# Design review: a minibinder for a Thoeris anti-defense 2-like protein

The binder covered a largely hydrophobic stretch of beta strands on the Thoeris anti-defense 2-like domain-containing protein, along with a basic loop and the acidic C-terminal tail.

Target sequence: MRFEDALAALKMGDAVARSGWNGTGMFIVLMPALYLPPFNTQDTARKVNDRTAKWIGKDTPLDCQPYIAMFTAQKQWQPGWVASQADLLADDWVVVPVEA

Starting design, a helical minibinder of 82 residues: SAREELNELFQRYPDLLVIFAQFMRLYFLNVDDDDEDDAVEVFLRFLEKYPEKAREILRKYKETGEIDPEEIIELMRDVLSQ

Folding the sequences together gives this model.
């Protein structure tokens, strides 16, 4: 499939890869956005912790935009995968099958 | 090792990477105290203790495009309290 179809599959929560990556075990996934209220926020357990607040300020929320991550050929998680021109124009994209 | 076990899970269940990455992100950004536990081991304990919850979270993500941070935080705290 083309990259536009691969992107649609990513948005559906699927992992995708290029068939040309054959034998490497590489794939990409879409990570959702994440919003955490500031450290000084009351009434929620999901606020940023004090460690994070020391870096960003205790009144600053953490607002993470969606991003694409890769599971690499070296079996490492790499946040922030960037498509090449070849990746964008490729037609060998596939959904990675999930075992039962 | 825990890392080898996790990598094998990602080969079999590549969409699990999304849950793992969200779990790791929340582990470091939300959990208040310095935790001496290995984050990968905490995640594997989460999967062992709550496999049906993990499947439900992934299914909801596939349906909505979202993962509820509070749900993950609650489960993470339960695992850490053991």
């Amino acid at each position: 499939m083309r990259f536009e179809d691969a992107l649609a599959a990513l948005k559906m929560g699927d992992a995708v890869a290029r068939s040309g990556w054959n034998g490497t075990g590489m794939f990409i996934v879409l990570m959702p956005a994440l919003y955490l209220p500031p450290f000084n926020t009351q009434d929620t357990a999901r606020k940023v912790n004090d460690r994070t607040a020391k870096w960003i300020g205790k009144d600053t929320p953490l607002d993470c935009q969606p991003y694409i991550a890769m599971f690499t050929a070296q079996k490492q998680w790499q946040p922030g995968w960037v498509a090449s021109q070849a990746d964008l124009l490729a037609d060998d994209w596939v959904v990675v099958p999930v075992e039962a | 090792s825990a890392r080898e076990e996790l990598n094998e899970l990602f080969q079999r269940y590549p969409d699990l990477l999304v849950i793992f990455a969200q779990f790791m992100r929340l582990y470091f950004l939300n959990v208040d105290d310095d935790d001496e536990d290995d984050a990968v081991e905490v995640f594997l304990r989460f999967l062992e203790k709550y496999p049906e919850k993990a499947r439900e979270i992934l299914r909801k993500y596939k349906e909505t495009g979202e993962i509820d941070p509070e749900e993950i935080i609650e489960l993470m705290r339960d695992v850490l309290s053991q």

Every structure and binding verdict here came from a computed prediction of the interface, not from measurement. Each round mutated the current lead, initially the starting design, and was compared with it. Residues belong to the binder unless identified as the target's.

## 1. R77K

The R77K variant seemed, in the prediction, to bind about as strongly as the current lead, and was not kept. Arginine and lysine alike only grazed target A45 from helix 5, so exchanging one positive side chain for another probably disturbed little.

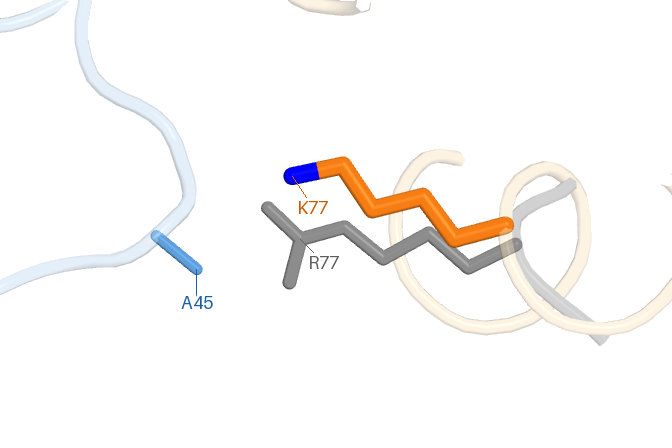
R77K beside target A45, with the old side chain gray, the new one orange and target residues blue. Dashes in these pictures mark polar contacts in a single prediction; the text follows the consensus of the predictions, so the two can differ.

## 2. F10N

Between the current lead and the F10N variant, the better predicted binder was the lead, by far. F10, in helix 1, had rested against target F71, whereas the variant could not be placed reliably. A small, polar asparagine was probably a poor partner for that aromatic ring.

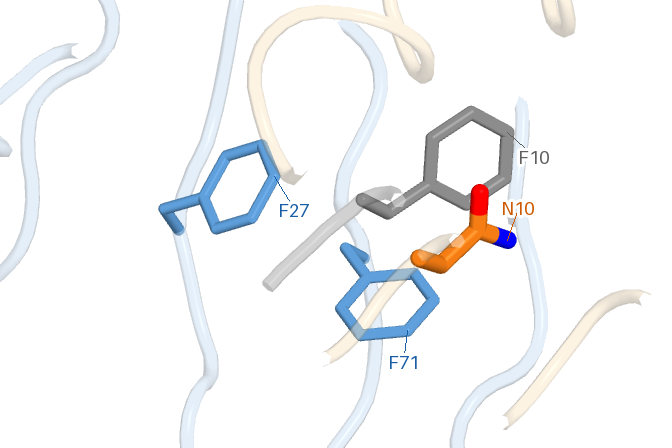
F10N with target F27 and F71.

## 3. Y13F and R25P

In the model, Y13F with R25P left the binder far worse at binding, with no dependable complex, and both were dropped. Loop residue Y13 had touched target E99, while R25 lay against target L34 and hydrogen-bonded to the backbone of target P32. Proline could have distorted helix 2, although neither mutation was tested alone.

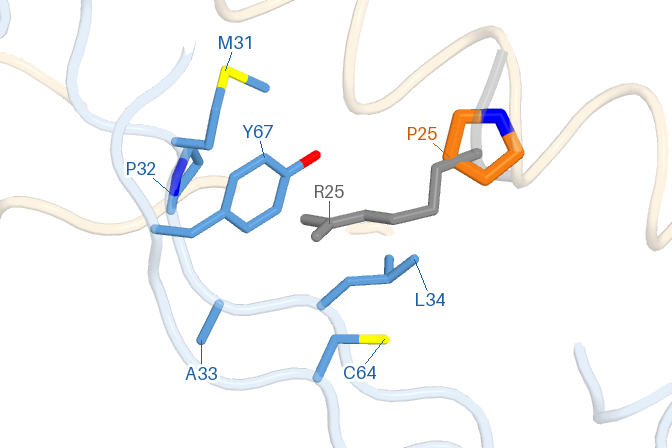
R25P with target M31, P32, A33, L34, C64 and Y67.

## 4. R12H and P14A

R12H with P14A amounted to a large predicted setback and was discarded. R12, ending helix 1, had held target E99 through a salt bridge and a backbone hydrogen bond. P14, starting helix 2, had nestled among target A15, F27, V96 and V98. The variant's position was uncertain; losing either the charge or the compact ring could have been responsible.

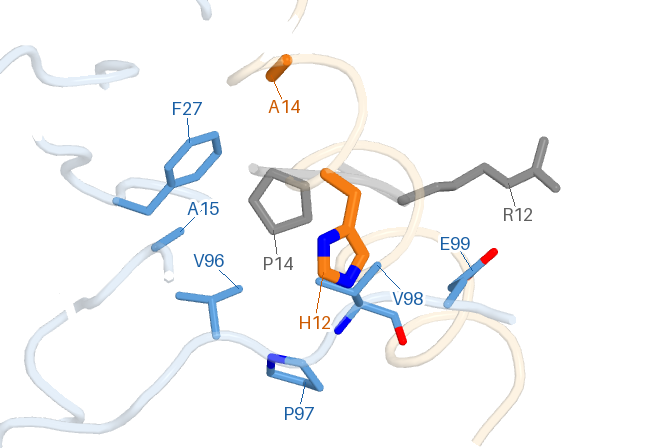
P14A and R12H, laid onto the earlier design's pose, with target A15, F27 and V96 through E99.

## 5. L17M

Predicted binding for L17M was weaker than for the current lead, which stayed. Methionine met the same hydrophobic pocket from helix 2 as leucine had: target F27, V29, F71 and W77. Elsewhere, Q11 lost its hydrogen bond to the backbone of target G25. The more flexible side chain may have fitted less firmly while reaching nothing new.

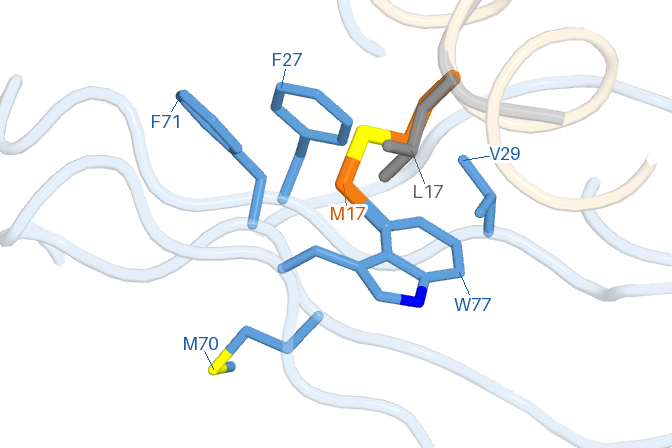
L17M with target F27, V29, M70, F71 and W77.

## 6. F10L

The F10L variant was expected to bind about as strongly as the current lead and was not adopted. Leucine preserved the contact with target F71. New backbone hydrogen bonds from V31 and D32 to target R51 accompanied the loss of bonds from Q11 and R25. Taken with F10N, this suggested that position 10 needed hydrophobic bulk but not necessarily a ring.

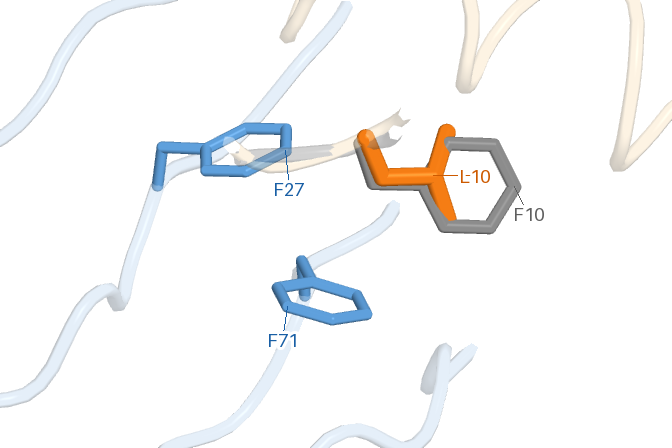
F10L with target F27 and F71.

## 7. P69Q

Of the P69Q variant and the current lead, the prediction heavily favored the lead. P69, in helix 5, had sat against target L34 and R46, and glutamine yielded no trustworthy placement. Proline's rigid, nonpolar ring plausibly served both the contact and the local backbone shape.

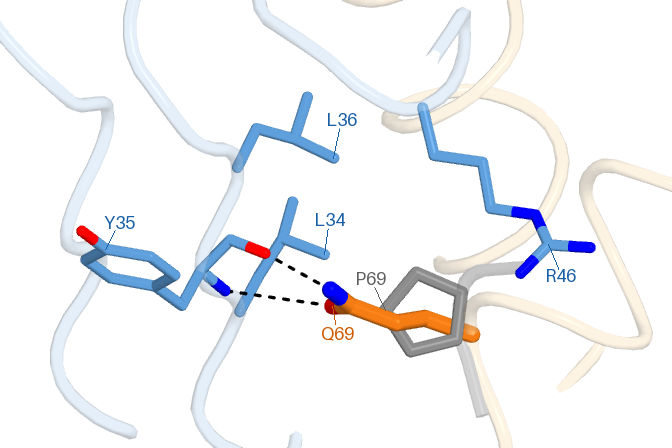
P69Q with target L34, Y35, L36 and R46.

## 8. Q11N and Y13D

Q11N with Y13D appeared to make modelled binding far worse, and the pair was dropped. Q11 had reached the backbone of target G25 from helix 1, and Y13 had leaned on target E99. Asparagine might have fallen short, or aspartate might have repelled the glutamate, but with no reliable complex these remained guesses.

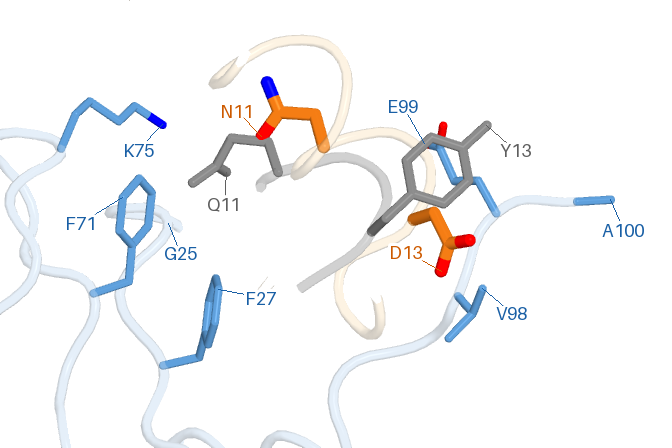
Q11N and Y13D with target G25, F27, F71, K75, V98, E99 and A100.

## 9. L17F and F28I

L17F with F28I was a predicted improvement and became the current lead. F17 kept leucine's pocket contacts and also reached target A69 and M70. I28, also in helix 2, retained the backbone hydrogen bonds to target N49 and R51. Elsewhere, N7 gained a bond to the backbone of target K75, V31 bonded to target R51, and L29 met target L36. A rigid ring filling the pocket was the likeliest explanation, though the pairing prevented firm credit.

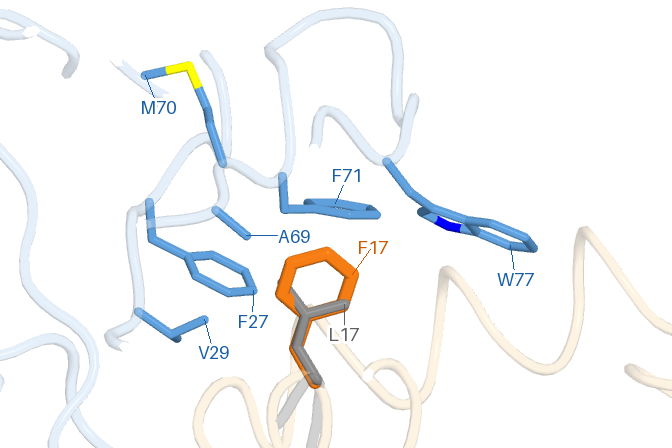
L17F with target F27, V29, A69, M70, F71 and W77.

## 10. V18F and R25F

Computed binding for V18F with R25F fell far below that of the current lead, so neither was kept. V18 had fitted against target V29 and M31, and R25 against target L34 and the P32 backbone. The variant found no convincing position, perhaps because the added bulk crowded this face of helix 2.

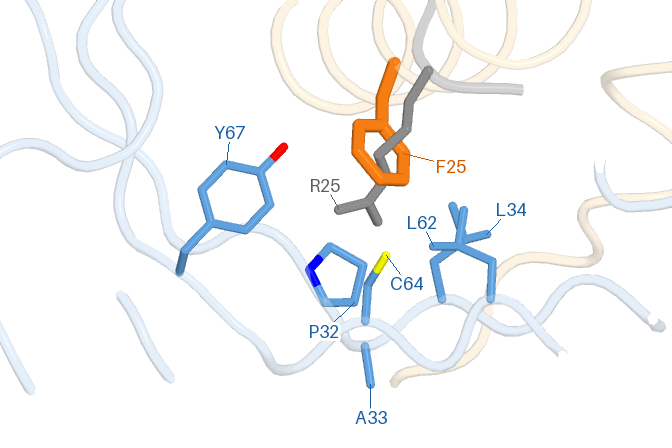
R25F with target P32, A33, L34, L62, C64 and Y67.

## 11. P14H and Y27L

The variant carrying P14H and Y27L was predicted to bind far less strongly than the current lead and was discarded. Its placement was unreliable. Y27, in helix 2, had only brushed target R51, whereas P14 had occupied the nonpolar patch around target F27 and V96. A second collapse involving P14 cast suspicion on replacing the proline, without isolating it.

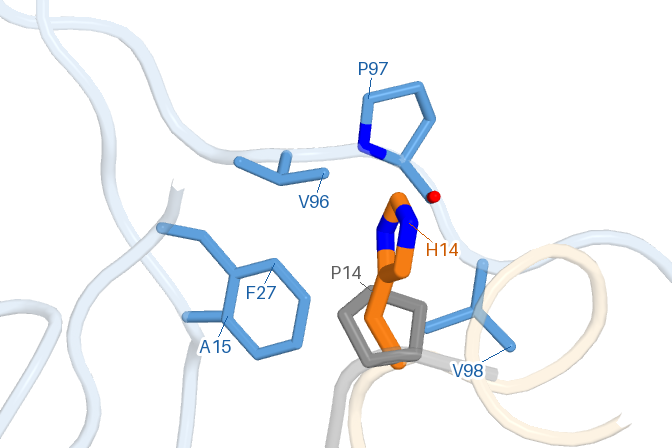
P14H with target A15, F27, V96, P97 and V98.

## 12. R25Q, Y61F and I73Y

When R25Q, Y61F and I73Y were tried together, the current lead remained the better predicted binder. Q25 traded the hydrogen bond to target P32 for one to target Y67. F61, in helix 4, still touched target G13 and P32 but lacked the hydroxyl that had bonded to the backbone of target L30. Y73, in helix 5, added target A45 to its contact with target R46. Target W77 gained A21 but lost R3, N7 and F10. No single cause could be assigned.

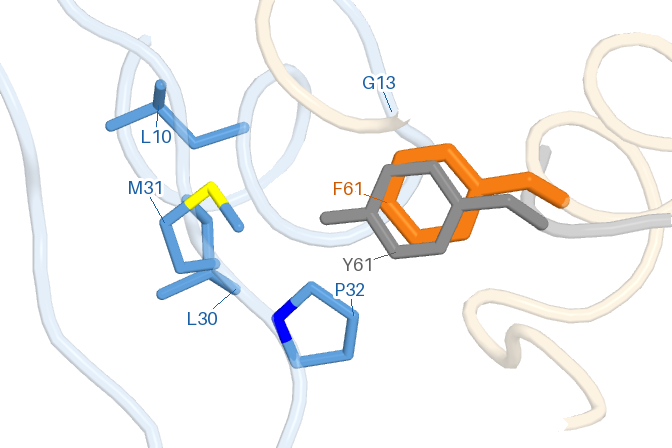
Y61F with target L10, G13, L30, M31 and P32.

## 13. N7D and Y61L

In the model, N7D with Y61L left the binder worse at binding, and the lead stood. D7, in helix 1, stayed against target F71 and K75 but lost asparagine's hydrogen bonds to target W77 and the K75 backbone. L61 gave up target P32 and the bond to target L30. F17 also lost target F71, and N30 its bonds to the basic loop. Both mutations removed hydrogen-bond donors, which may have loosened the fit.

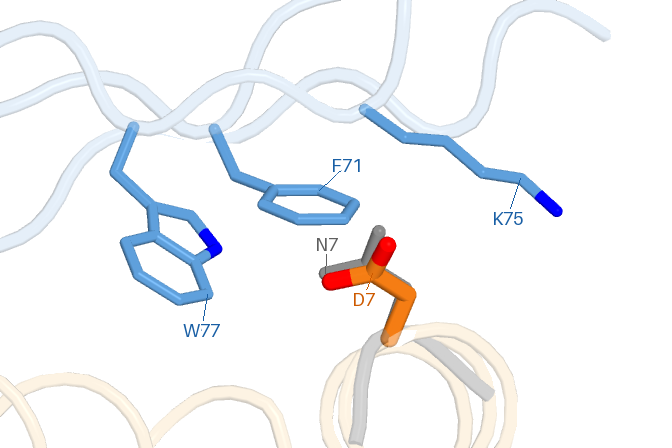
N7D with target F71, K75 and W77.

## 14. R25F

R25F alone was a neutral change in the prediction and was not carried forward. Phenylalanine merely skimmed target L34 and Y67, giving up the bond to target P32. Q22 settled against target M31, while N7 lost its hydrogen bonds. Arginine thus seemed dispensable here, and round 10's collapse probably came from V18F, alone or in combination.

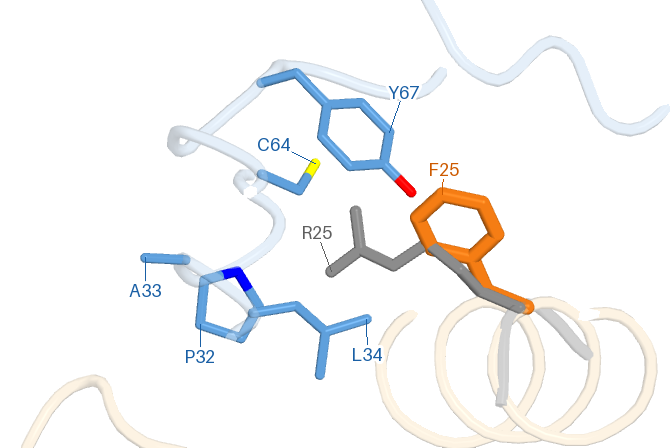
R25F with target P32, A33, L34, C64 and Y67.

## 15. D15S, D32S and R77E

With D15S, D32S and R77E, expected binding was weaker than the current lead's, and the set was dropped. S15, in helix 2, gained a hydrogen bond to the backbone of target G13, and loop residue S32 remained marginal. E77 exchanged arginine's contacts with target A45 for a salt bridge to target R46. Those gains may not have offset the loss of backbone-directed bonds from Q11 to target G25 and R12 to target E99.

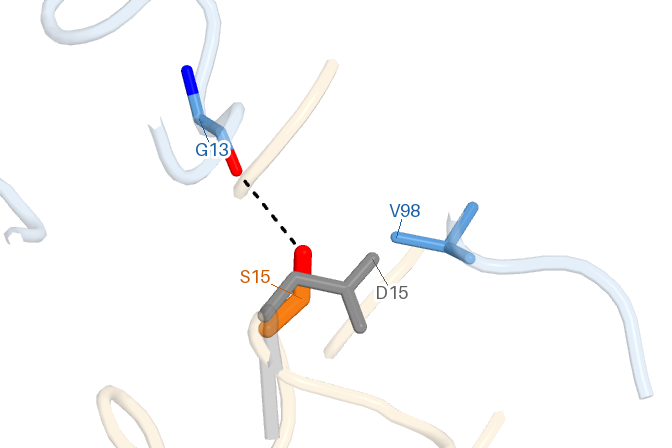
D15S with target G13 and V98.

## 16. Y13M and D33T

The variant with Y13M and D33T seemed, as modelled, to bind less strongly than the current lead and was set aside. M13 touched target V98 instead of E99. Loop residue T33 replaced a salt bridge to target R51 with a hydrogen bond from its own backbone. Q11 also lost its bond to target G25, and L29 its contact with target T52. Either mutation could have caused the decline.

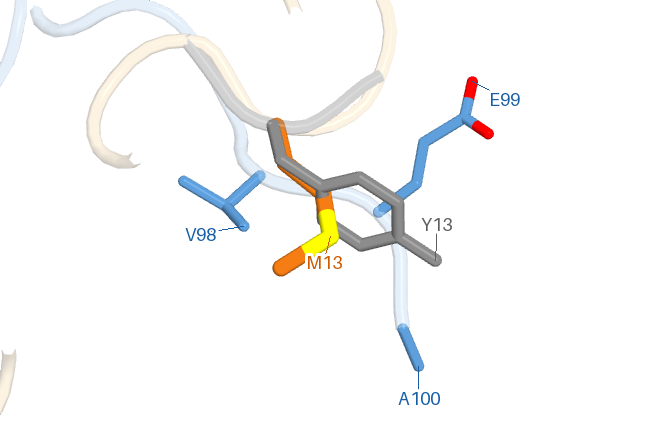
Y13M with target V98, E99 and A100.

## 17. Q22Y and K62L

Between the variant with Q22Y and K62L and the current lead, the lead was by far the better predicted binder. Q22, in helix 2, had only lightly met the target's M31 to L34 stretch. K62, in helix 4, had touched target G13 and formed a salt bridge with target D14, which leucine could not do. That loss was a plausible cause, but no credible complex emerged to check it against.

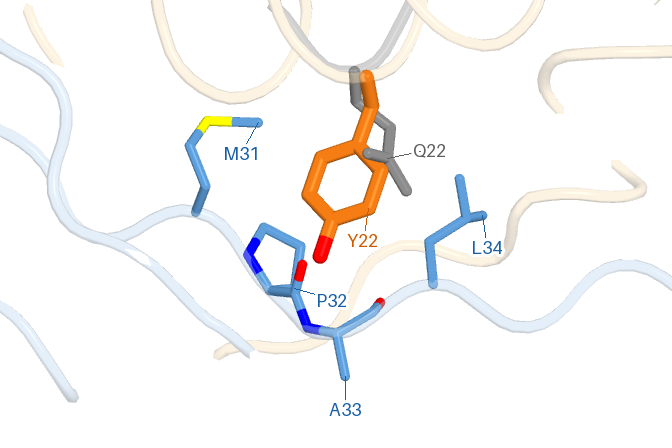
Q22Y, laid onto the earlier design's pose, with target M31, P32, A33 and L34.

## 18. V31F

V31F appeared to improve modelled binding, and the variant became the current lead. Like valine, F31 bonded to target N49 and R51 through its backbone, so the ring's own contacts did not explain the gain. The surrounding binder loop may have settled differently: D32 gained a backbone hydrogen bond to target R51 and D34 came against it, while D33 lost its contact and salt bridge.

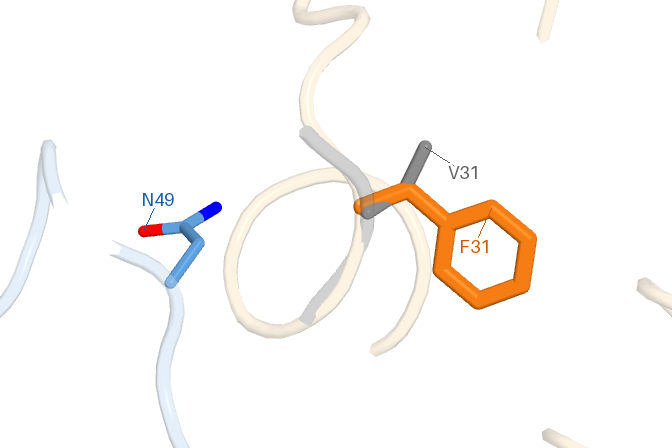
V31F with target N49.

## 19. Q22Y, N30Y and E74S

Together, Q22Y, N30Y and E74S were a predicted improvement and were carried forward. Y22 lay firmly against target M31, P32 and L34. Y30, ending helix 2, exchanged hydrogen bonds to the backbone of target A45 and K47 for contact with target L36, R46, K47 and V48. Position 74, in helix 5, had no lasting contact before or after. R25 lost its bond to target P32 and met target C64. Broader aromatic coverage probably helped, though no mutation was isolated. The tolerance of Y22 here also pointed toward K62L in round 17.

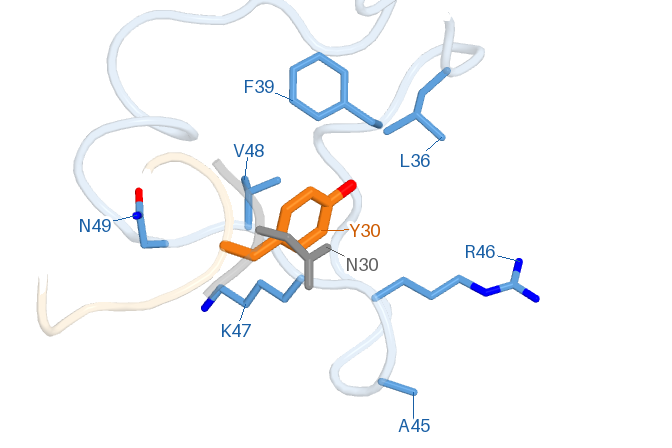
N30Y with target L36, F39 and A45 through N49.

## What the predictions favored

The best design carried L17F, Q22Y, F28I, N30Y, V31F and E74S. Its modelled interface was confident, and it was predicted to bind far better than the starting design.

Final sequence: SAREELNELFQRYPDLFVIFAYFMRLYILYFDDDDEDDAVEVFLRFLEKYPEKAREILRKYKETGEIDPEEIISLMRDVLSQ

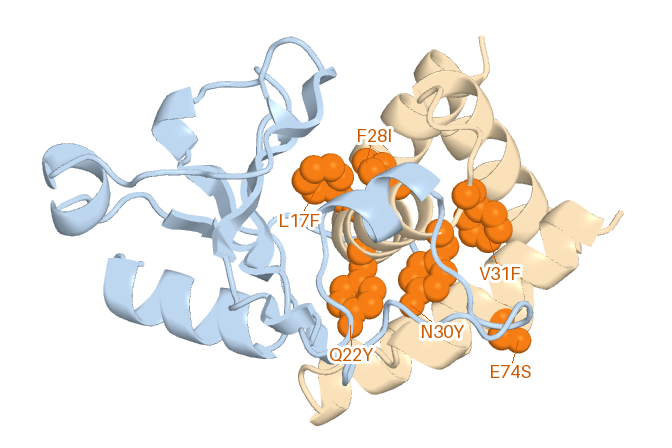
The whole final complex, with the target pale blue, the binder pale orange and side chains differing from the start as orange spheres.

The predictions favored a hydrophobic center on the target's strands: phenylalanine at binder position 17 in the pocket around target F27 and W77, phenylalanine or leucine at 10 against target F71, and compact residues at 14 and 18. Tyrosines at 22 and 30 extended coverage toward target M31, L34 and the basic loop, although that evidence came from a combined change.

Around this center, the favored designs kept N7 bonded to target K75 and W77, Y61's hydroxyl on the target L30 backbone, and positive charges at 12 and 62 facing target E99 and D14. Positions 28, 29, 31 and 32 held target N49 and R51 through their backbone, with phenylalanine preferred to valine at 31. Positions 25 and 77 each tolerated a substitution.

The predictions argued most directly against asparagine at 10, methionine at 17 and glutamine in place of P69. Paired mutations also cautioned against replacing P14, enlarging V18, putting proline within helix 2 or removing K62's charge.